A tryptophan lay on one of the strands of this site, its broad ring offering a large, mostly nonpolar surface. It belonged to our target, a nuclear transport factor 2 family protein from Alphaproteobacteria, or possibly one domain of it. Our binder was an 88-residue minibinder. Every structure and outcome here came from computation, and none from an assay.

The target's sequence: MPDNTVAENVRAAVQFYLDALYFGDVEGFRAVFHPRAQLYSATDGKLVNLNVNAYLDLVANRPSPQEKGDERQDEILALSVASPTTAHARVRDVYLPKRFIDDLTFVLVDGKWQIVSKVWHFDL

The starting design: NIFEDLAAYYQILLDMIESSDMSPEEKARLTALVHRLQALLRELREAQAEIDRRGPGDPAARARFAALEREDRRFKREFYKENGDWFA

In silico complex, binder last:
Amino acid sequence: MPDNTVAENVRAAVQFYLDALYFGDVEGFRAVFHPRAQLYSATDGKLVNLNVNAYLDLVANRPSPQEKGDERQDEILALSVASPTTAHARVRDVYLPKRFIDDLTFVLVDGKWQIVSKVWHFDL
Amino acid sequence: NIFEDLAAYYQILLDMIESSDMSPEEKARLTALVHRLQALLRELREAQAEIDRRGPGDPAARARFAALEREDRRFKREFYKENGDWFA
């Protein structure tokens, strides 16, 4: 099987994640995140940690970027398929005025590429 | 399980507030808001337990849960709109 097909599948999962973020699509996030995924940041030097349920609650209860009228400014900066079951993506996205870099780690579980880790930093 | 996950997250918020460089006045304000989130979560957990005891079709228990959900959602939208950038 060509390596291009696997990379295309991971890229599709990353694009699905970016769409879910822009539209505040809770069910989309539930589909692309593994239920045991963990989300971390230390933008101000202190560790923040969310699991998926807490993150989805945040998404459900804030205005989405689309609802806020944010111009969509997301981009896949890097994508690497390191093994048959592991992949990594770095993306840019926005929740204005915050501009994010997200590092996403994917695993292939039951034929499905799912995020198991999101680590983010934002600038104003 | 959502009740446990949110309870854990709300405790993280309290820890972050306490360790932050904010003024004591801002710490007190945000702490009070997180305590309200915790209280709503406790009420929702109790309302779910009542549904479990009475049966999933009990209209009064479901109406109580729905009313608490609406109050919780309304409070959270204001909370995250005003303060979400600080926490996430």
């Amino acid at each position: 099987m060509p390596d291009n097909t696997v990379a295309e599948n991971v890229r599709a999962a990353v694009q699905f994640y970016l769409d879910a973020l822009y539209f505040g699509d809770v069910e989309g996030f539930r589909a692309v995140f593994h239920p045991r995924a963990q989300l971390y940041s230390a933008t101000d030097g202190k560790l923040v940690n969310l699991n998926v349920n807490a993150y989805l609650d945040l998404v459900a209860n804030r205005p989405s970027p689309q609802e806020k009228g944010d111009e969509r400014q997301d981009e896949i900066l890097a994508l690497s398929v390191a093994s048959p079951t592991t992949a990594h993506a770095r993306v840019r996205d926005v929740y204005l005025p915050k501009r994010f870099i997200d590092d996403l780690t994917f695993v292939l579980v039951d034929g499905k590429w799912q995020i198991v880790s999101k680590v983010w930093h934002f600038d104003l | 399980n959502i009740f446990e996950d949110l309870a854990a997250y709300y405790q993280i918020l309290l820890d972050m507030i306490e360790s932050s460089d904010m003024s004591p006045e801002e710490k007190a304000r945000l702490t009070a808001l997180v305590h309200r989130l915790q209280a709503l979560l406790r009420e929702l957990r109790e309302a779910q337990a009542e549904i479990d005891r009475r049966g999933p079709g009990d209209p009064a228990a479901r109406a109580r849960f729905a009313a608490l959900e609406r109050e919780d959602r309304r409070f959270k939208r204001e909370f995250y709109k005003e303060n979400g950038d600080w926490f996430a």

That tryptophan was W120. At the start, the binder's first helix ran along the target's V48 to D57, with binder D5 hydrogen-bonded to N51 and N53. Its third helix met the target's L58, N61 and R62, and its D85 reached the target's K98. Each step was compared with the best design so far, which I'll call the reference.

We began with D85S, and the binder was predicted to grip the target about the same. At the end of the third helix, serine gave up aspartate's close contact with the target's K98 but kept the backbone hydrogen bond, which needs no particular side chain. Binder R73 also gained a hydrogen bond to the target's N61. The reference stayed.

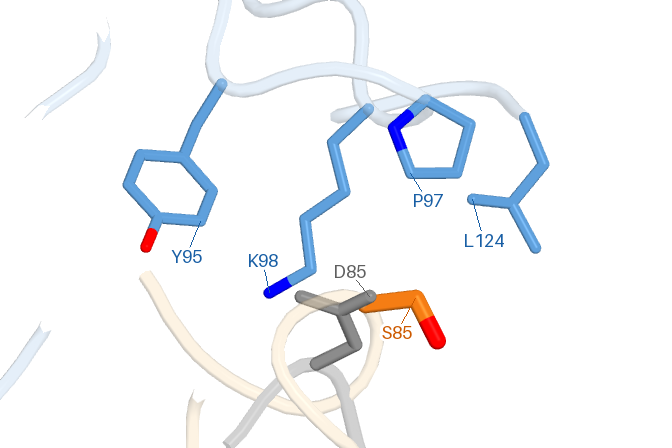
D85S near the target's Y95, P97 and K98, with the old side chain gray, the new one orange and target residues blue. The close-ups each come from a single predicted structure, whose polar contacts are dashed; some don't hold up in repeat predictions, and the text doesn't count them.

With I12V and A88P together, predicted binding came out far stronger. In the first helix, isoleucine had only grazed the target's N49, whereas valine settled against V48. At the binder's tip, alanine had skimmed the target's L58, F100 and W120, whereas proline rested on W120. Binder D85 also reached the target's P97. Proline's ring suits an aromatic face, but neither replacement could take the credit alone. Both entered the reference.

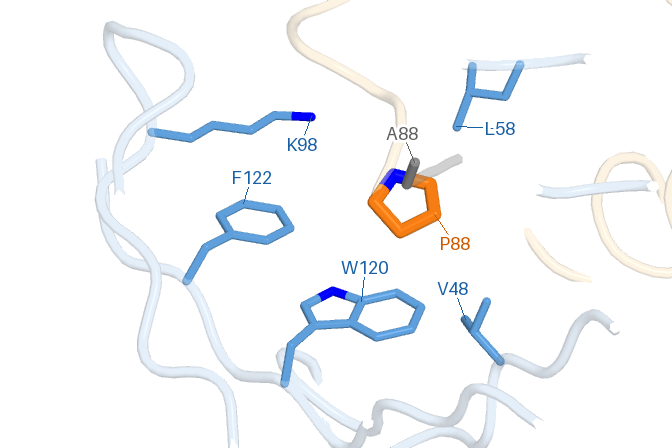
A88P beside the target's L58, W120 and F122.

Next came D5L, and the modelled binder bound far less readily. Leucine touched the target's N49, L50, N51 and A54, but could not make aspartate's hydrogen bonds to N51 and N53. Other contacts rearranged, with binder M16 leaving the target's V48 and binder Y80 leaving L58. Nonpolar contact was apparently a poor trade for those bonds.

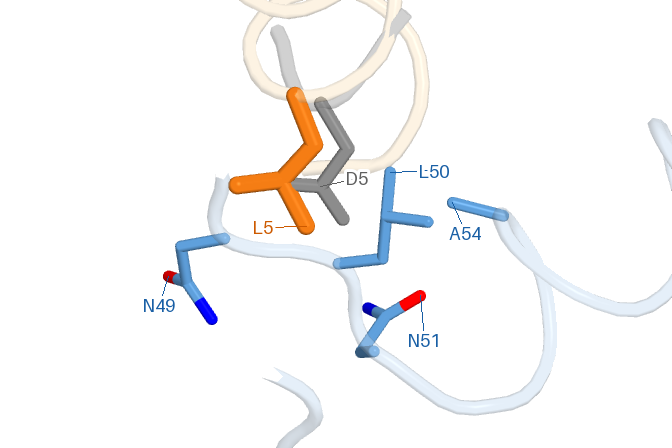
D5L with the target's N49, L50, N51 and A54, the old binder laid onto the new pose.

The S19R replacement left predicted affinity about unchanged. This first-helix serine had hardly met the target's K46, while arginine lay against it and formed a salt bridge with D44. Meanwhile binder L6 lost the target's A54, and binder D85 lost P97. Those losses may have offset the bridge, or an exposed charge pair may have been worth little.

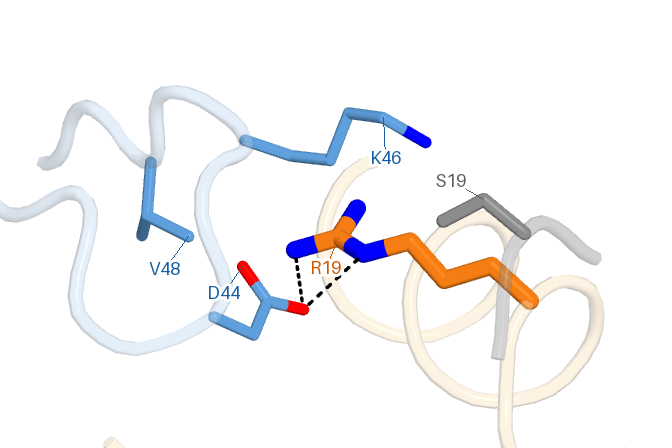
S19R with the target's D44, K46 and V48.

We then evaluated S19W with R77I, and the binder was expected to bind about as strongly as the reference. Tryptophan leaned on the target's K46. In the third helix, arginine had touched the target's N61, bonded to the R62 backbone and paired with E67, while isoleucine merely brushed N61. Either those contacts mattered little or the replacements cancelled out, and neither was kept.

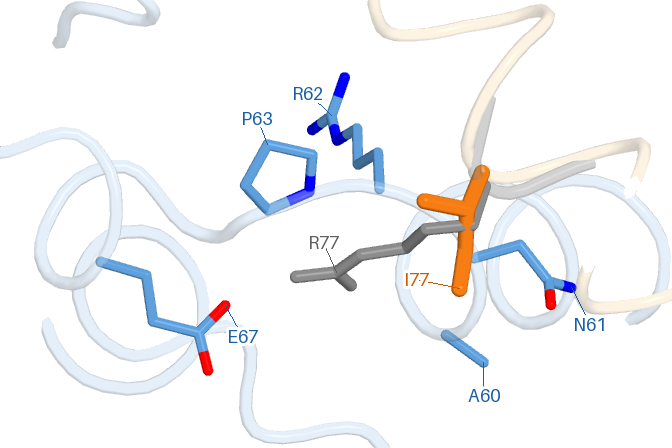
R77I with the target's N61, R62 and E67.

In the prediction, R73K with G84D appeared to compromise binding. Both sat in the third helix. Lysine kept the hydrogen bond to the target's N61 and added one to the A60 backbone, and aspartate kept glycine's backbone bond to K98. The binder's tail gained contacts with the target's L58 and R62, but binder R77, Y80 and D85 lost the target's E67, R62 and P97, respectively. I couldn't pin the decline on either replacement.

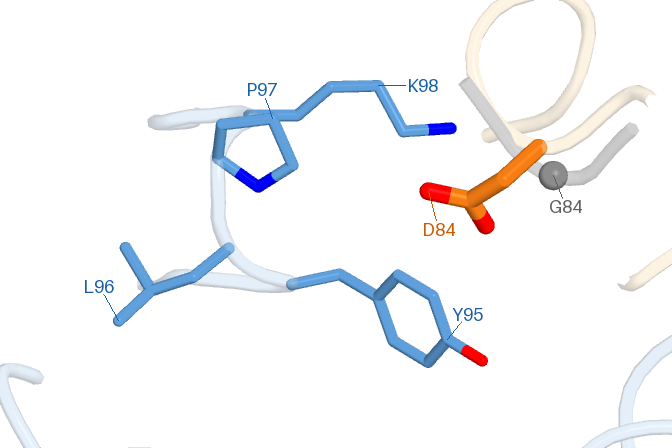
G84D with the target's Y95, P97 and K98.

With D5E, the binder was predicted to grip far worse. Glutamate kept the charge and the hydrogen bond to the target's N53, but lost the bond to N51, and the pose shifted. An extra methylene probably put the carboxylate too far out to serve both asparagines.

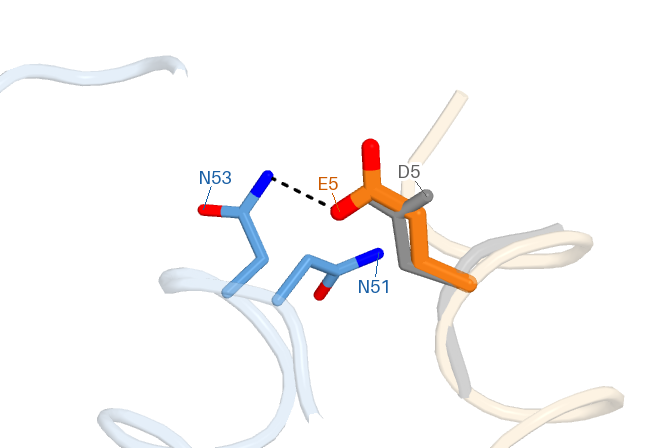
D5E with the target's N51 and N53.

With V12A, computed binding came out far weaker than for the reference. Valine had rested on the target's V48, whereas alanine made no lasting contact, and binder D85 also slipped off the target's P97. A lone methyl group seemed too short to reach this strand.

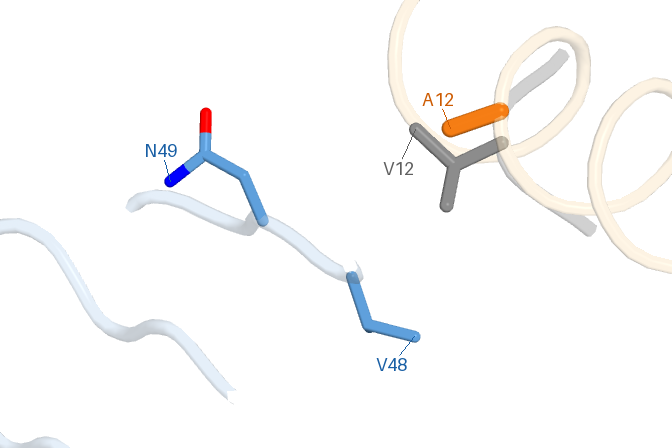
V12A with the target's V48 and N49.

Then came D5E with D85S, and the modelled binder bound far less readily. Glutamate touched the target's N51 but bonded to neither asparagine. Serine traded the target's P97 and K98 for contact with Y95 and a hydrogen bond to R62. Binder Y9 and Y80 also lost the target's A54 and N61. Since D5E alone had done similar damage, it was the likelier cause.

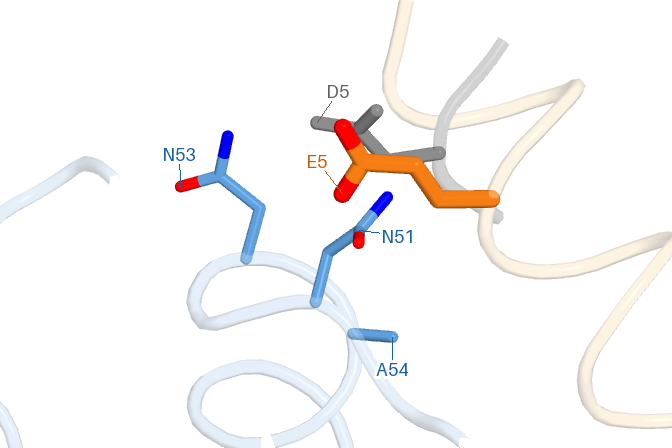
D5E, made alongside D85S, with the target's N51, N53 and A54.

The V12Q replacement largely spared predicted affinity. Glutamine left the target's V48 for N49, touching it and hydrogen-bonding to its backbone. Binder S19 gained a bond to the target's K46, while binder D85 lost P97. Set beside alanine, this suggested that reaching the strand mattered, whether by polar or nonpolar contact. Valine stayed.

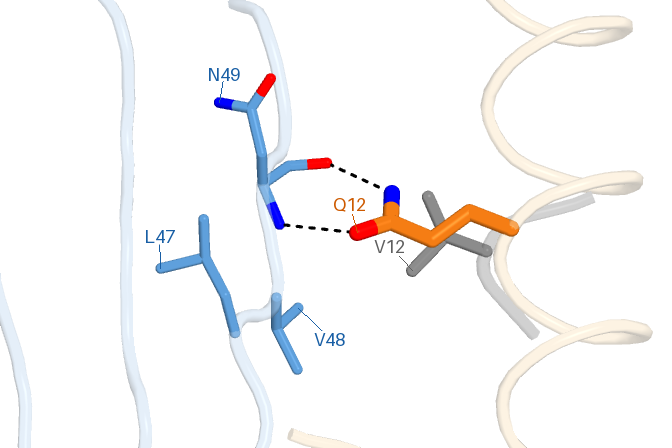
V12Q with the target's L47, V48 and N49.

We evaluated D5I, and the binder was expected to bind far more weakly. Isoleucine lay against the target's L50 and A54, with no bonds to N51 or N53. The pose moved, and binder L6 and Y9 both lost A54. As with leucine, a hydrophobic side chain seemed unable to hold the helix where aspartate had.

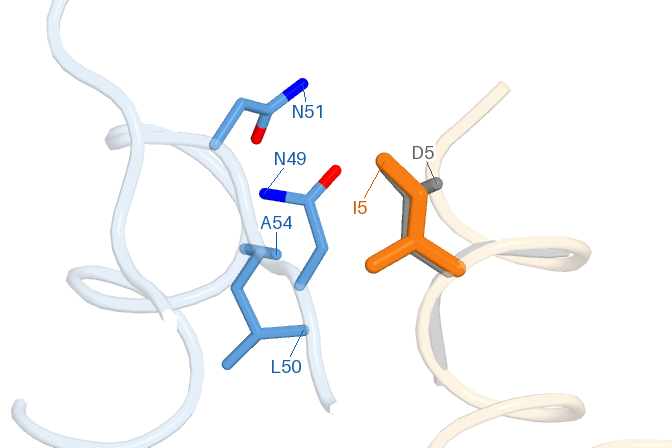
D5I with the target's L50, N51 and A54, the old binder laid onto the new pose.

In the model, Y9Q appeared to boost binding. Glutamine touched the target's L50 and A54, as this first-helix tyrosine had, but the pose shifted. Binder G84 moved its backbone bond from the target's K98 to R62, and binder D85 and K76 gained contact with the target's Y95 and D57. Binder L6 lost A54, and R77 lost its salt bridge to the target's E67. The benefit may have come from this reseating, and Q9 joined the reference.

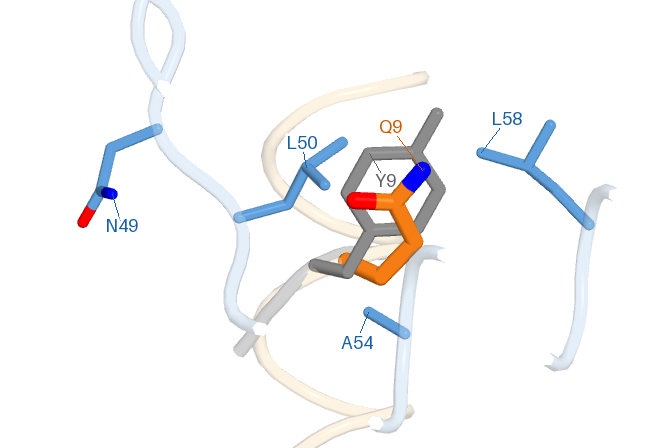
Y9Q with the target's L50, A54 and L58.

With M16E and P88I, the predicted grip was far worse. Glutamate scarcely met the target's V48, where the first helix's methionine had rested. By now proline sat against the target's F100, D102, K118 and W120, with backbone hydrogen bonds to Y55, R62 and K118. Isoleucine lost all of these and lay by Y95 and K98 instead. The displaced tip looked costly, though putting a charge beside a valine could also have hurt.

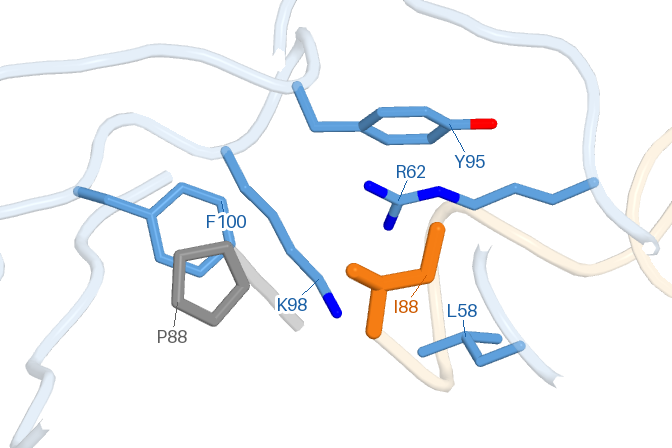
P88I with the target's R62, Y95, K98 and F100, the old binder laid onto the new pose.

With Q9F, computed binding came out stronger than for the reference. Phenylalanine met the same target residues, L50 and A54, while binder K76 lost some contact with the target's D57. The contacts alone didn't explain the gain, but a ring without tyrosine's hydroxyl or glutamine's amide plausibly suited that nonpolar patch. F9 was carried forward.

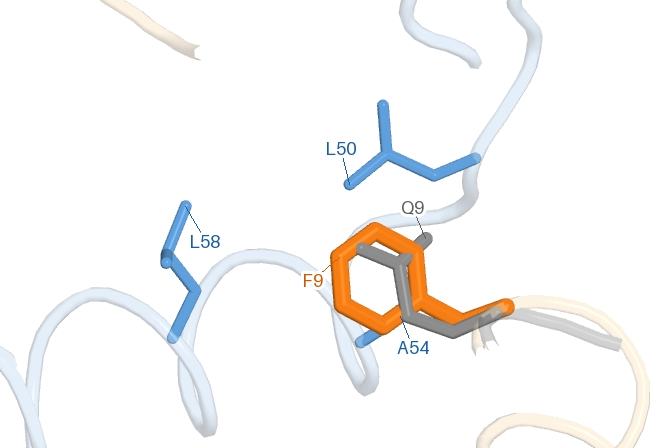
Q9F with the target's L50, A54 and L58.

Next was D5S, and the modelled binder bound about as before. Serine made less close contact than aspartate but kept the hydrogen bonds to both N51 and N53 of the target. So this position seemed to need a short side chain able to bond to both, with the charge optional. The reference kept its aspartate.

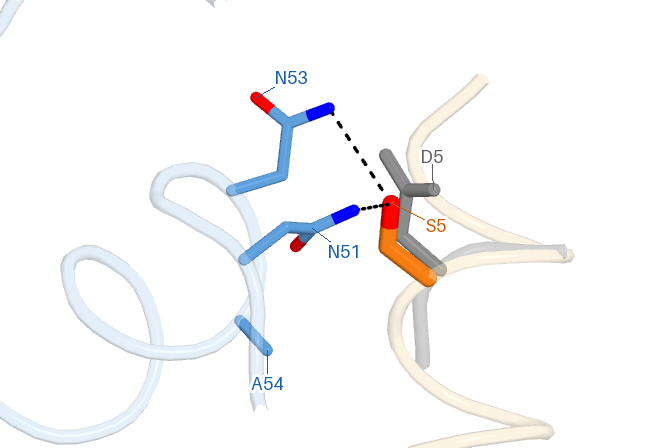
D5S with the target's N51, N53 and A54.

The pair D85E and P88H compromised predicted affinity. Glutamate still touched the target's Y95 and K98, but lost the salt bridge and backbone bond that aspartate now made with K98. Histidine stayed among the target's F100, K118 and W120, reached L21 and bonded to D93 and D102, though it lost the backbone bond to R62. Its added contacts did not make up for what the pair gave away.

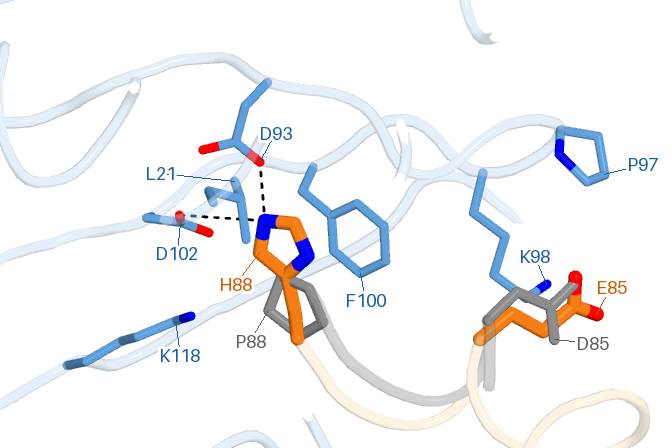
P88H and D85E with the target's L21, D93, K98, F100, D102 and K118.

We evaluated P88R, and the binder was expected to bind far more weakly. Arginine lost all of proline's contacts and only brushed the target's F122, while binder G84 and D85 loosened from the target's R62, Y95 and K98. A long, positive side chain probably fitted poorly among aromatic rings flanked by the target's own R62 and K118.

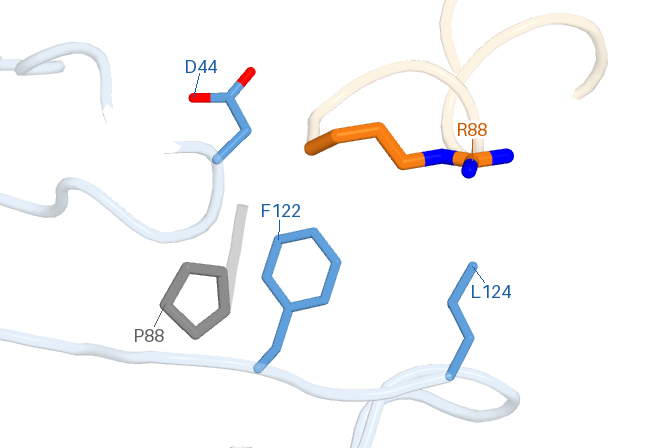
P88R with the target's D44, F122 and L124, the old binder laid onto the new pose.

In the prediction, Y10R with D85F appeared to compromise binding severely. The first-helix tyrosine had only grazed the target's D57, while aspartate had engaged Y95 and K98. Phenylalanine cannot form a salt bridge, but the variant could not be placed reliably, so I could neither read its contacts nor divide the blame.

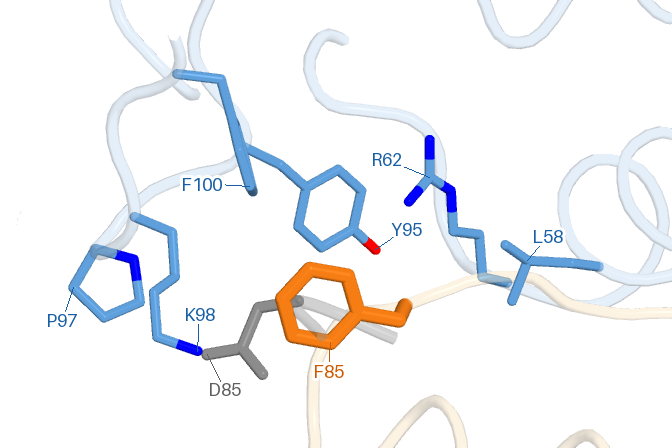
D85F with the target's Y95, P97 and K98, the variant laid onto the earlier design's pose.

With D85E alone, the binder was predicted to grip worse. Glutamate kept a backbone bond to the target's K98 but lost the salt bridge and the close contact with Y95 and K98. Binder G84 switched its bond from the target's R62 to K98, and binder F87 left L50 and L58. The longer side chain seemed to unseat the tail, which might also have explained the decline when it accompanied P88H.

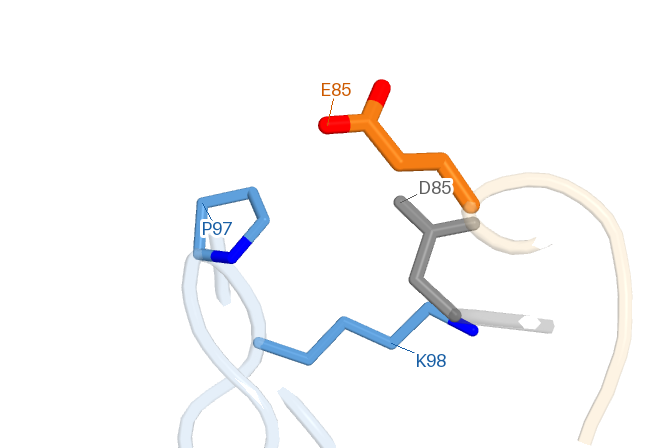
D85E with the target's P97 and K98, the old binder laid onto the new pose.

The best design, then, carried I12V, A88P and Y9F, the last reached by way of glutamine. It was predicted to bind far better than the start, with a confidently modelled interface.

Its sequence: NIFEDLAAFYQVLLDMIESSDMSPEEKARLTALVHRLQALLRELREAQAEIDRRGPGDPAARARFAALEREDRRFKREFYKENGDWFP

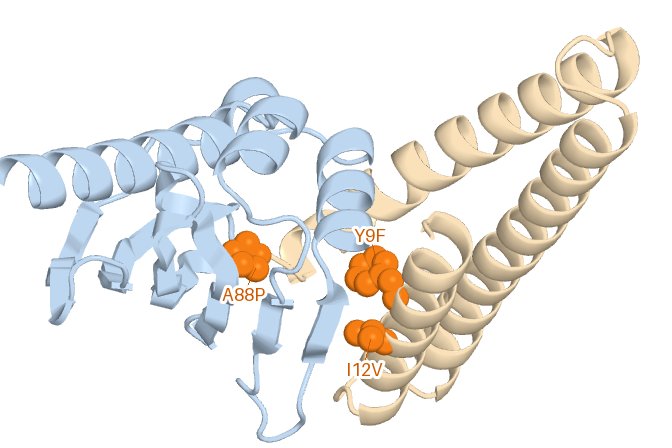
The final complex, with the target pale blue, the binder pale orange and side chains that differ from the start as orange spheres.

So what did this target want? Along the binder's first helix, the predictions favored a short hydrogen-bonding side chain at position 5, aspartate or serine, facing the target's N51 and N53. Glutamate, leucine and isoleucine were the ones to avoid. They favored phenylalanine at 9, against the target's L50 and A54. At 12, valine or glutamine served and alanine did not, although valine showed no steady contact in the final model. Position 19 tolerated large side chains without clear gain.

At the other end, the predictions favored proline at 88, against the target's F100, K118 and W120, with its backbone bonded to Y55, R62 and K118. Arginine there was strongly disfavored, while isoleucine and histidine fared badly only in pairs, never having been tried alone. At 85 they favored aspartate over glutamate beside the target's K98, with serine tolerated in the starting design. Binder Y80 and F87, never replaced, supplied aromatic contact with the target's L58. Throughout, the predictions favored side chains that kept the first helix and the tail seated, and extra contacts alone were no guarantee of improvement.